User: What surface does this nanobody cover on its target, Immunity protein 70 from Lachnospiraceae?

The target, possibly one domain of the protein: MELYLAKTLDGMKKYGPIYDLSMEPAERVESYQFGFEENEWLLDNVIDGINAECDTLLDDGDYDFISADKCKALKDYLKKMDKSMIPSEYHEVIQKLIEFSDKAIEYGTGMAIDL

The starting nanobody: QVQLQESGGGLVQAGGSLRLSCAASGGLSSLESLAWFRQAPGKAREFAAGISGKGGYTDYEDSVKGRFTISRDNAKNTMYLQMNSLKPEDTAVYYCAAHEFSLRSALRYEDAFDYWGKGTQVTVSS

Here is the predicted structure of the unmutated complex.
């Protein structure tokens, strides 16, 4: 399972609105790998809220792209989460989601999540 | 390479039913996103129904919701579109389309699909 952050969208393969960031070098795409336990926790606790707030269709086993124009809502949702309710082992994946959403806004690009 | 072949089209009276089939040579189980598009006379080809994640997620164009049901049978290498309560406005050539990856947010987009059938005519008389 991985997060991807596009530094550029130039030359990326596209399937409808979805940019495929998975085969790109580090100068074009930043990635963050996370494990099965983080993936299951996100699905159980976070993903439904992201879908509701960002009008997205994220789910288990799917690859999807979140454009820069949705990343403000994503960042705002994640920052509103009660951190005392987040087990410490999941703090890093939440901080990466916030970091990537913030950078996607800065670059005017987007991010992807492979669940 | 995967080849798709539609069947089951024909002429039907309004209110009737048809079931379209899309057979996949080379196997359906490797195709995670499947869809039906339709092209009415003089119109652009438009999304009708989609299924992603090997039967997990389904999506429908608003005008067919509750009347059309998409399904897949991996053992038979076939996708289906059950069309009930047919209307003259459903008259179109129906195309099946496929992609290897699960791309829920892209099901409605023609340019998300790499494999296409040749189409089958559905004509609904008033």
């Amino acid at each position: 399972m991985e997060l991807y952050l596009a530094k550029t969208l130039d030359g990326m393969k596209k399937y409808g609105p979805i940019y495929d960031l998975s085969m790109e070098p580090a100068e074009r795409v930043e990635s963050y790998q996370f494990g099965f336990e983080e993936n299951e926790w996100l699905l159980d606790n976070v993903i439904d809220g992201i879908n509701a707030e960002c009008d997205t269709l994220l789910d288990d086993g799917d690859y999807d792209f979140i454009s820069a124009d949705k990343c403000k809502a994503l960042k705002d949702y994640l920052k509103k989460m009660d951190k005392s309710m987040i087990p410490s082992e999941y703090h890093e994946v939440i901080q990466k989601l916030i970091e990537f959403s913030d950078k996607a806004i800065e670059y005017g690009t987007g991010m992807a999540i492979d669940l | 390479q995967v080849q798709l072949q539609e069947s089951g089209g024909g002429l039907v009276q309004a209110g009737g039913s048809l079931r379209l089939s899309c057979a996949a040579s080379g196997g359906l189980s490797s195709l995670e996103s499947l869809a039906w598009f339709r092209q009415a006379p003089g119109k652009a080809r438009e999304f009708a129904a989609g299924i992603s994640g090997k039967g997990g997620y389904t999506d429908y164009e608003d005008s067919v919701k509750g009347r059309f049901t998409i399904s897949r049978d991996n053992a038979k290498n076939t996708m289906y579109l059950q069309m009930n309560s047919l209307k003259p406005e459903d008259t179109a050539v129906y195309y099946c389309a496929a992609h290897e990856f699960s791309l829920r947010s892209a099901l409605r987009y023609e340019d998300a699909f790499d494999y296409w059938g040749k189409g089958t005519q559905v004509t609904v008389s008033s």

Expert: It covers two neighbouring patches. One is a target loop presenting Tyr15, Gly16, Pro17 and Ile18, largely nonpolar. The other is an acidic loop and strand carrying Asp59, Asp62 and Asp64, beside Leu57. The binder reaches both with its CDR3 loop, roughly His99 to Tyr115. Numbering is sequential along each chain and follows no antibody scheme.

All structures and binding outcomes here are computed predictions, not measurements. Each variant is compared with the reference, the best design so far.

User: What does Ser105Arg do in the binder's CDR3?

Expert: It comes out ahead in the prediction and becomes the reference. Serine hydrogen-bonds to target Asp64. Arginine makes a salt bridge there, hydrogen-bonds to the backbone of target Phe65 and lies against Pro17, Ile18 and Leu57, so its length and charge appear to suit both patches. Binder Ser102 also gains a backbone hydrogen bond with target Tyr63, which may contribute.

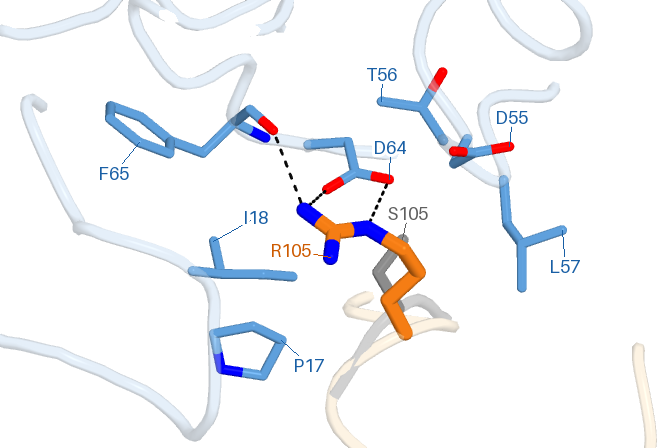
Ser105Arg, with the old side chain gray, the new one orange and target residues, including Ile18, Asp64 and Phe65, blue. Dashes in these pictures mark polar contacts in a single prediction; the discussion ignores those that don't recur across predictions.

User: And Ala106Ile, next door?

Expert: This is predicted to be severely damaging, so alanine stays. Its methyl group rests on target Tyr15, whereas the isoleucine variant cannot be placed on the target with confidence. A branched side chain may be too bulky here, though there are no reliable contacts to confirm that.

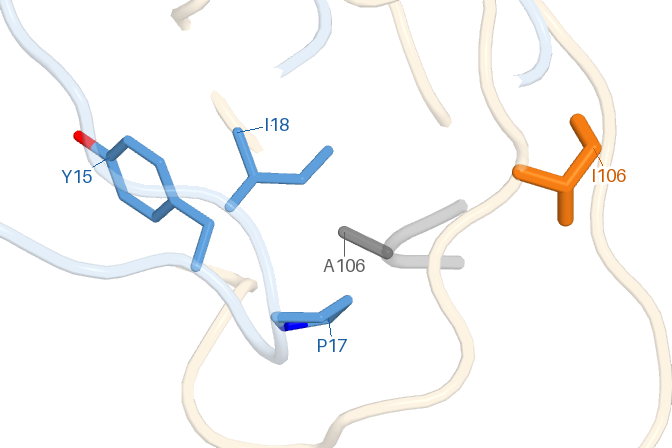
Ala106Ile laid onto the reference's pose, beside target Tyr15, Pro17 and Ile18.

User: How does Phe101Arg fare?

Expert: The variant is expected to be a stronger binder, and the edit is carried forward. Phenylalanine only grazes target Asp20. Arginine forms salt bridges with the target's Asp20 and Asp114, hydrogen-bonds to Ser22 and leans on Tyr63. A positive charge seems to exploit an acidic site that the ring leaves unused.

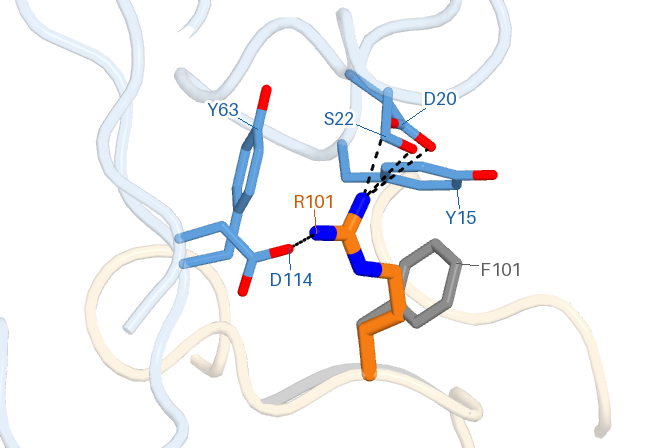
Phe101Arg with target Asp20, Ser22, Tyr63 and Asp114.

User: What about Ala112Gly, later in the loop?

Expert: It is superior by the score and joins the reference. Alanine sits against target Tyr15, while glycine hardly reaches Tyr15 or Gly16. However, the binder's own Asp114 gains a hydrogen bond to that tyrosine, and binder Arg105 now meets target Thr56. Removing the methyl may let the surrounding loop settle more favorably.

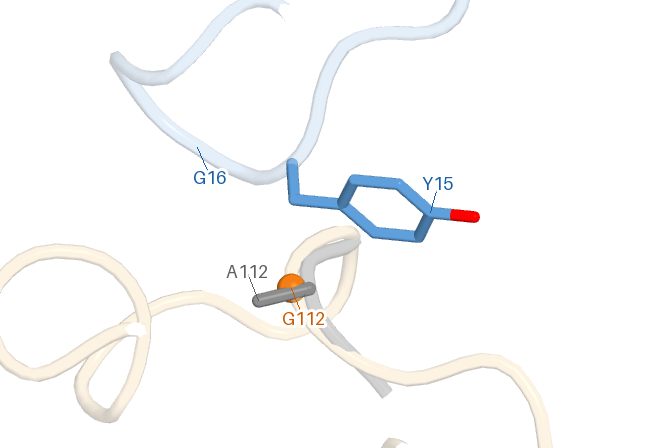
Ala112Gly beside target Tyr15 and Gly16.

User: What happens with Tyr109Lys?

Expert: It comes out behind in the prediction and is dropped. Tyrosine covers target Gly16 and Pro17, but lysine keeps only Gly16. Aromatic rings often stack well on proline, and that loss probably outweighs a new contact between binder Lys54 and target Asp60.

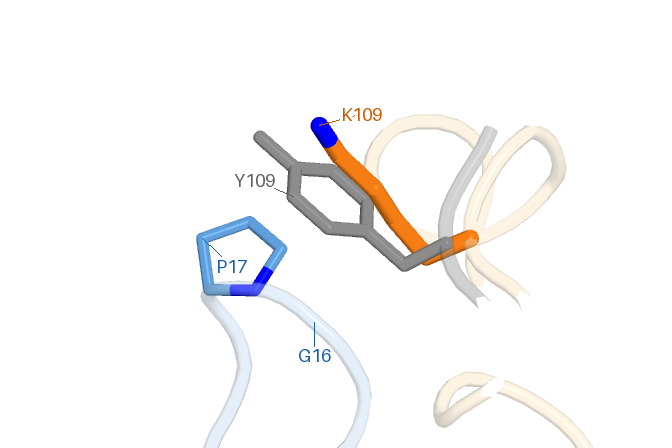
Tyr109Lys beside target Gly16 and Pro17.

User: And Leu103Tyr?

Expert: It is predicted to be tolerated, with no clear gain, so the reference keeps leucine. Both side chains nestle against target Tyr15, Ile18 and Tyr63. Tyrosine adds a hydrogen bond to target Asp20, while binder Arg105 loses touch with Ile18. These changes may offset each other.

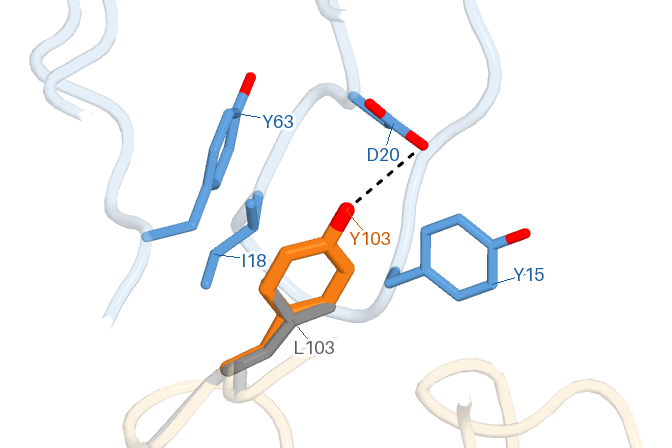
Leu103Tyr among target Tyr15, Ile18, Asp20 and Tyr63.

User: How does Ala106Phe compare?

Expert: It is far inferior by the score and is not kept. The ring extends alanine's contact with target Tyr15 to Ile18 and Tyr63. Meanwhile binder His99 leaves Tyr15, and binder Arg101 loses both Tyr63 and its salt bridge to target Asp20. Together with the isoleucine result, this suggests that bulk here crowds out the neighbours' interactions.

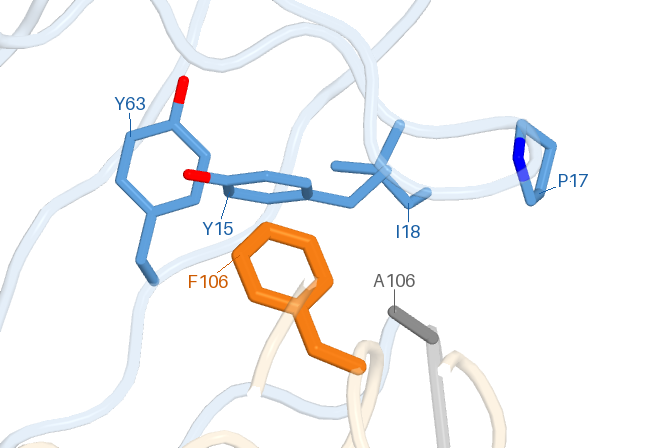
Ala106Phe with target Tyr15, Pro17, Ile18 and Tyr63.

User: What does Ser102Asn do?

Expert: A weaker binder is expected, so serine remains. Either residue touches and hydrogen-bonds to target Asp62, and either pairs its backbone with that of target Tyr63. The contacts do not explain the difference.

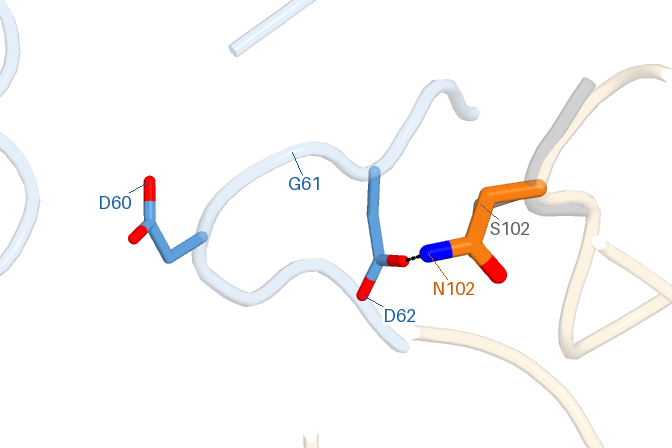
Ser102Asn beside target Asp60, Gly61 and Asp62.

User: And Arg101Val?

Expert: The prediction puts it behind the reference. Valine is short and uncharged, and finds no lasting contact with the target. The salt bridges to target Asp20 and Asp114 disappear along with the Ser22 and Tyr63 contacts, supporting the idea that this position benefits from reach and positive charge.

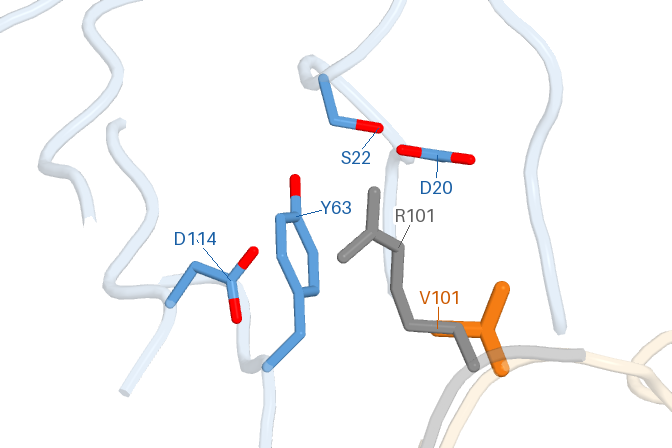
Arg101Val with target Asp20, Ser22, Tyr63 and Asp114.

User: What comes of Arg104Phe?

Expert: It is inferior by the score, and arginine stays. Phenylalanine lies against target Leu57, Asp59 and Asp62, and the binder backbone at positions 103 and 104 gains hydrogen bonds to Asp62. But arginine's salt bridges to Asp59 and Asp62 are gone. Matching this patch's charge seems to matter more than covering it.

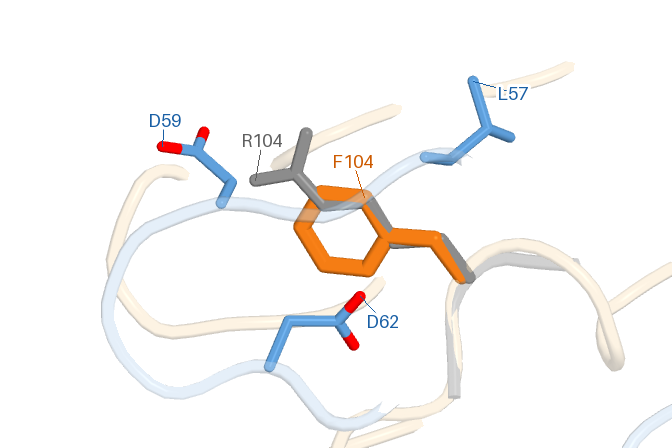
Arg104Phe with target Leu57, Asp59 and Asp62.

User: How about Asp111Val?

Expert: This variant is expected to be a much weaker binder and is set aside. Aspartate hydrogen-bonds to the backbone of target Gly16. Valine's side chain cannot, and merely brushes the target from Lys13 to Gly16. That bond plausibly anchors this end of CDR3.

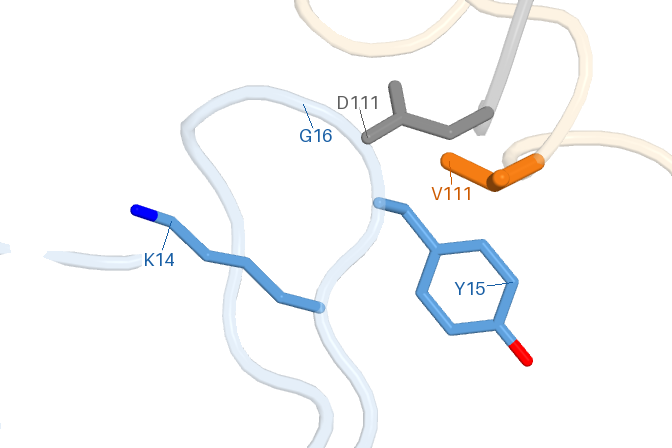
Asp111Val beside target Lys14, Tyr15 and Gly16.

User: What is the result of Leu103Asp?

Expert: It is predicted to be damaging, so leucine is retained. Aspartate hydrogen-bonds to target Tyr15, but gives up leucine's nonpolar fit against Tyr15, Ile18 and Tyr63 and brings a negative charge near target Asp64. Binder His99, Ser102 and Arg105 also lose some contact. Since tyrosine is tolerated, the site appears to prefer a sizeable hydrophobic surface, aliphatic or aromatic.

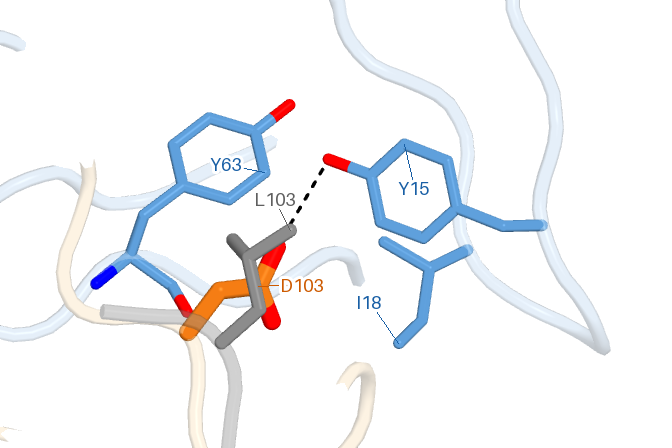
Leu103Asp among target Tyr15, Ile18 and Tyr63.

User: And Phe113Val?

Expert: It comes out far behind in the prediction and is discarded. Phenylalanine only skims target Tyr15 and valine makes no stable contact, so direct interactions explain little. Binder Asp114, however, stops touching and hydrogen-bonding to Tyr15. The ring may support the loop shape that positions its neighbour.

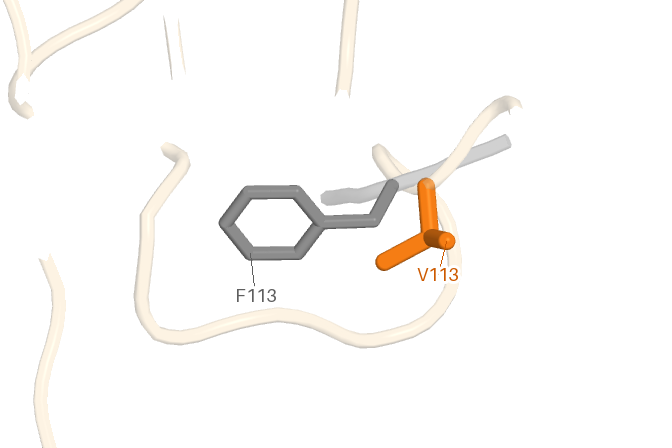
Phe113Val, with no target residue near enough to draw.

User: What does Ser102Glu do?

Expert: It is predicted to be highly damaging, and the reference stands. The backbone pairing with target Tyr63 survives, but serine's hydrogen bond to target Asp62 gives way to a carboxylate close to that acid. Repulsion could explain why glutamate fares worse than neutral asparagine.

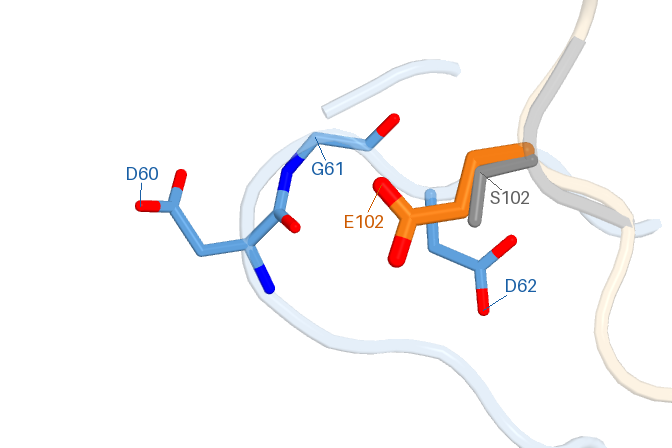
Ser102Glu beside target Asp60, Gly61 and Asp62.

User: What about the reversal, Arg105Ser?

Expert: It comes out about level in the prediction, so the reference keeps arginine. Serine touches target Ile18 and hydrogen-bonds to Asp64, without the salt bridge or the contacts to Pro17, Thr56, Leu57 and Phe65. Arginine's earlier advantage does not recur, perhaps because the edits at 101 and 112 now help hold the loop. An edit's value can depend on its background.

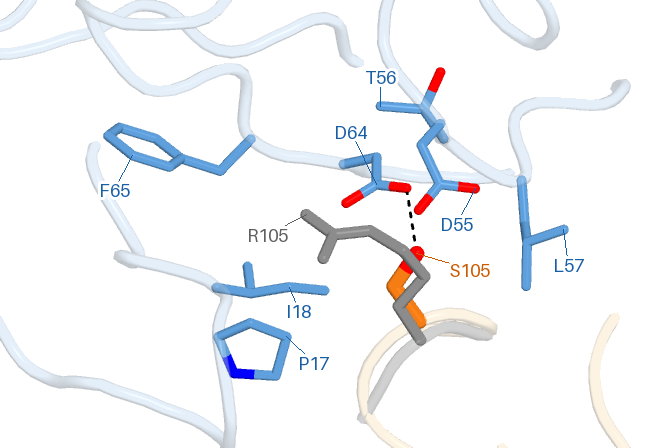
Arg105Ser with target residues including Ile18, Leu57, Asp64 and Phe65.

User: How does Phe113Thr fare?

Expert: By the score it is inferior, and phenylalanine stays. Threonine, like the ring, is only in marginal contact with target Tyr15. Elsewhere, binder Asp114 no longer rests on Tyr15, and binder Arg105 loses target Pro17. As with valine, a smaller residue seems to act indirectly, through the loop.

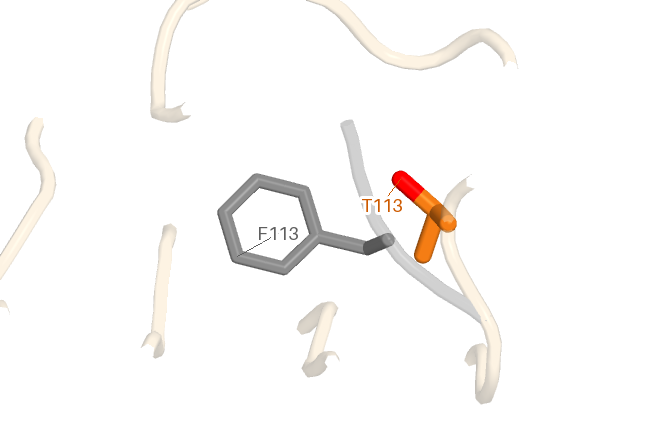
Phe113Thr, with no target residue within drawing distance.

User: And Arg105Ala?

Expert: It is expected to be a weaker binder and is not adopted. Of arginine's contacts, alanine retains only target Ile18. Serine keeps a hydrogen bond to target Asp64 and holds level in this same background, so a polar link to Asp64 is probably what alanine lacks.

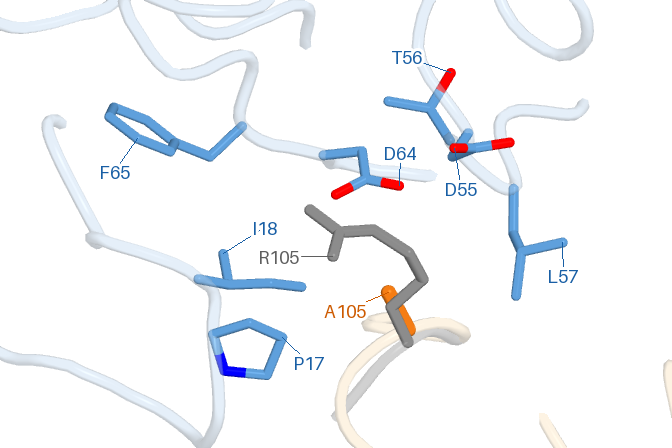
Arg105Ala with target residues including Pro17, Ile18, Asp64 and Phe65.

User: Which design is best overall?

Expert: The one carrying Phe101Arg + Ser105Arg + Ala112Gly. It comes out far ahead of the start in the prediction, with a confidently modelled interface.

Its sequence: QVQLQESGGGLVQAGGSLRLSCAASGGLSSLESLAWFRQAPGKAREFAAGISGKGGYTDYEDSVKGRFTISRDNAKNTMYLQMNSLKPEDTAVYYCAAHERSLRRALRYEDGFDYWGKGTQVTVSS

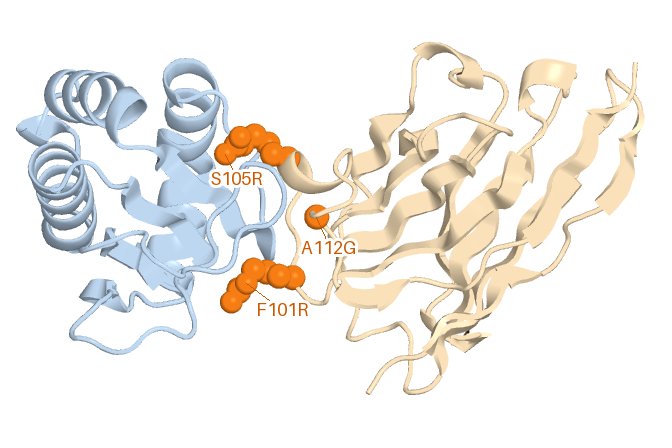
The whole final complex, with the target pale blue, the binder pale orange and side chains that differ from the start as orange spheres.

User: What does this target want from a binder?

Expert: The predictions favor a CDR3 that meets the target's acids with positive or hydrogen-bonding side chains. Binder Arg101 pairs with target Asp20 and Asp114, and binder Arg104 with target Asp59 and Asp62. Position 105 does best with a partner for target Asp64, either arginine or, in the final background, serine. At 102, serine is the preferred partner for target Asp62.

Along the target's loop from Tyr15 to Ile18, they favor leucine or tyrosine at binder position 103, a small alanine at 106, tyrosine at 109 over the proline, and aspartate at 111 to bond with the backbone. Binder Gly112 and Phe113 seem to help indirectly, perhaps by positioning binder Asp114, which engages target Tyr15 and Lys13 in the final model.

They disfavor bulk at 106, negative charge at 102 or 103, nonpolar replacements for Arg101, Arg104, Arg105 or Asp111, lysine at 109, and smaller residues in place of Phe113, however little that ring touches the target.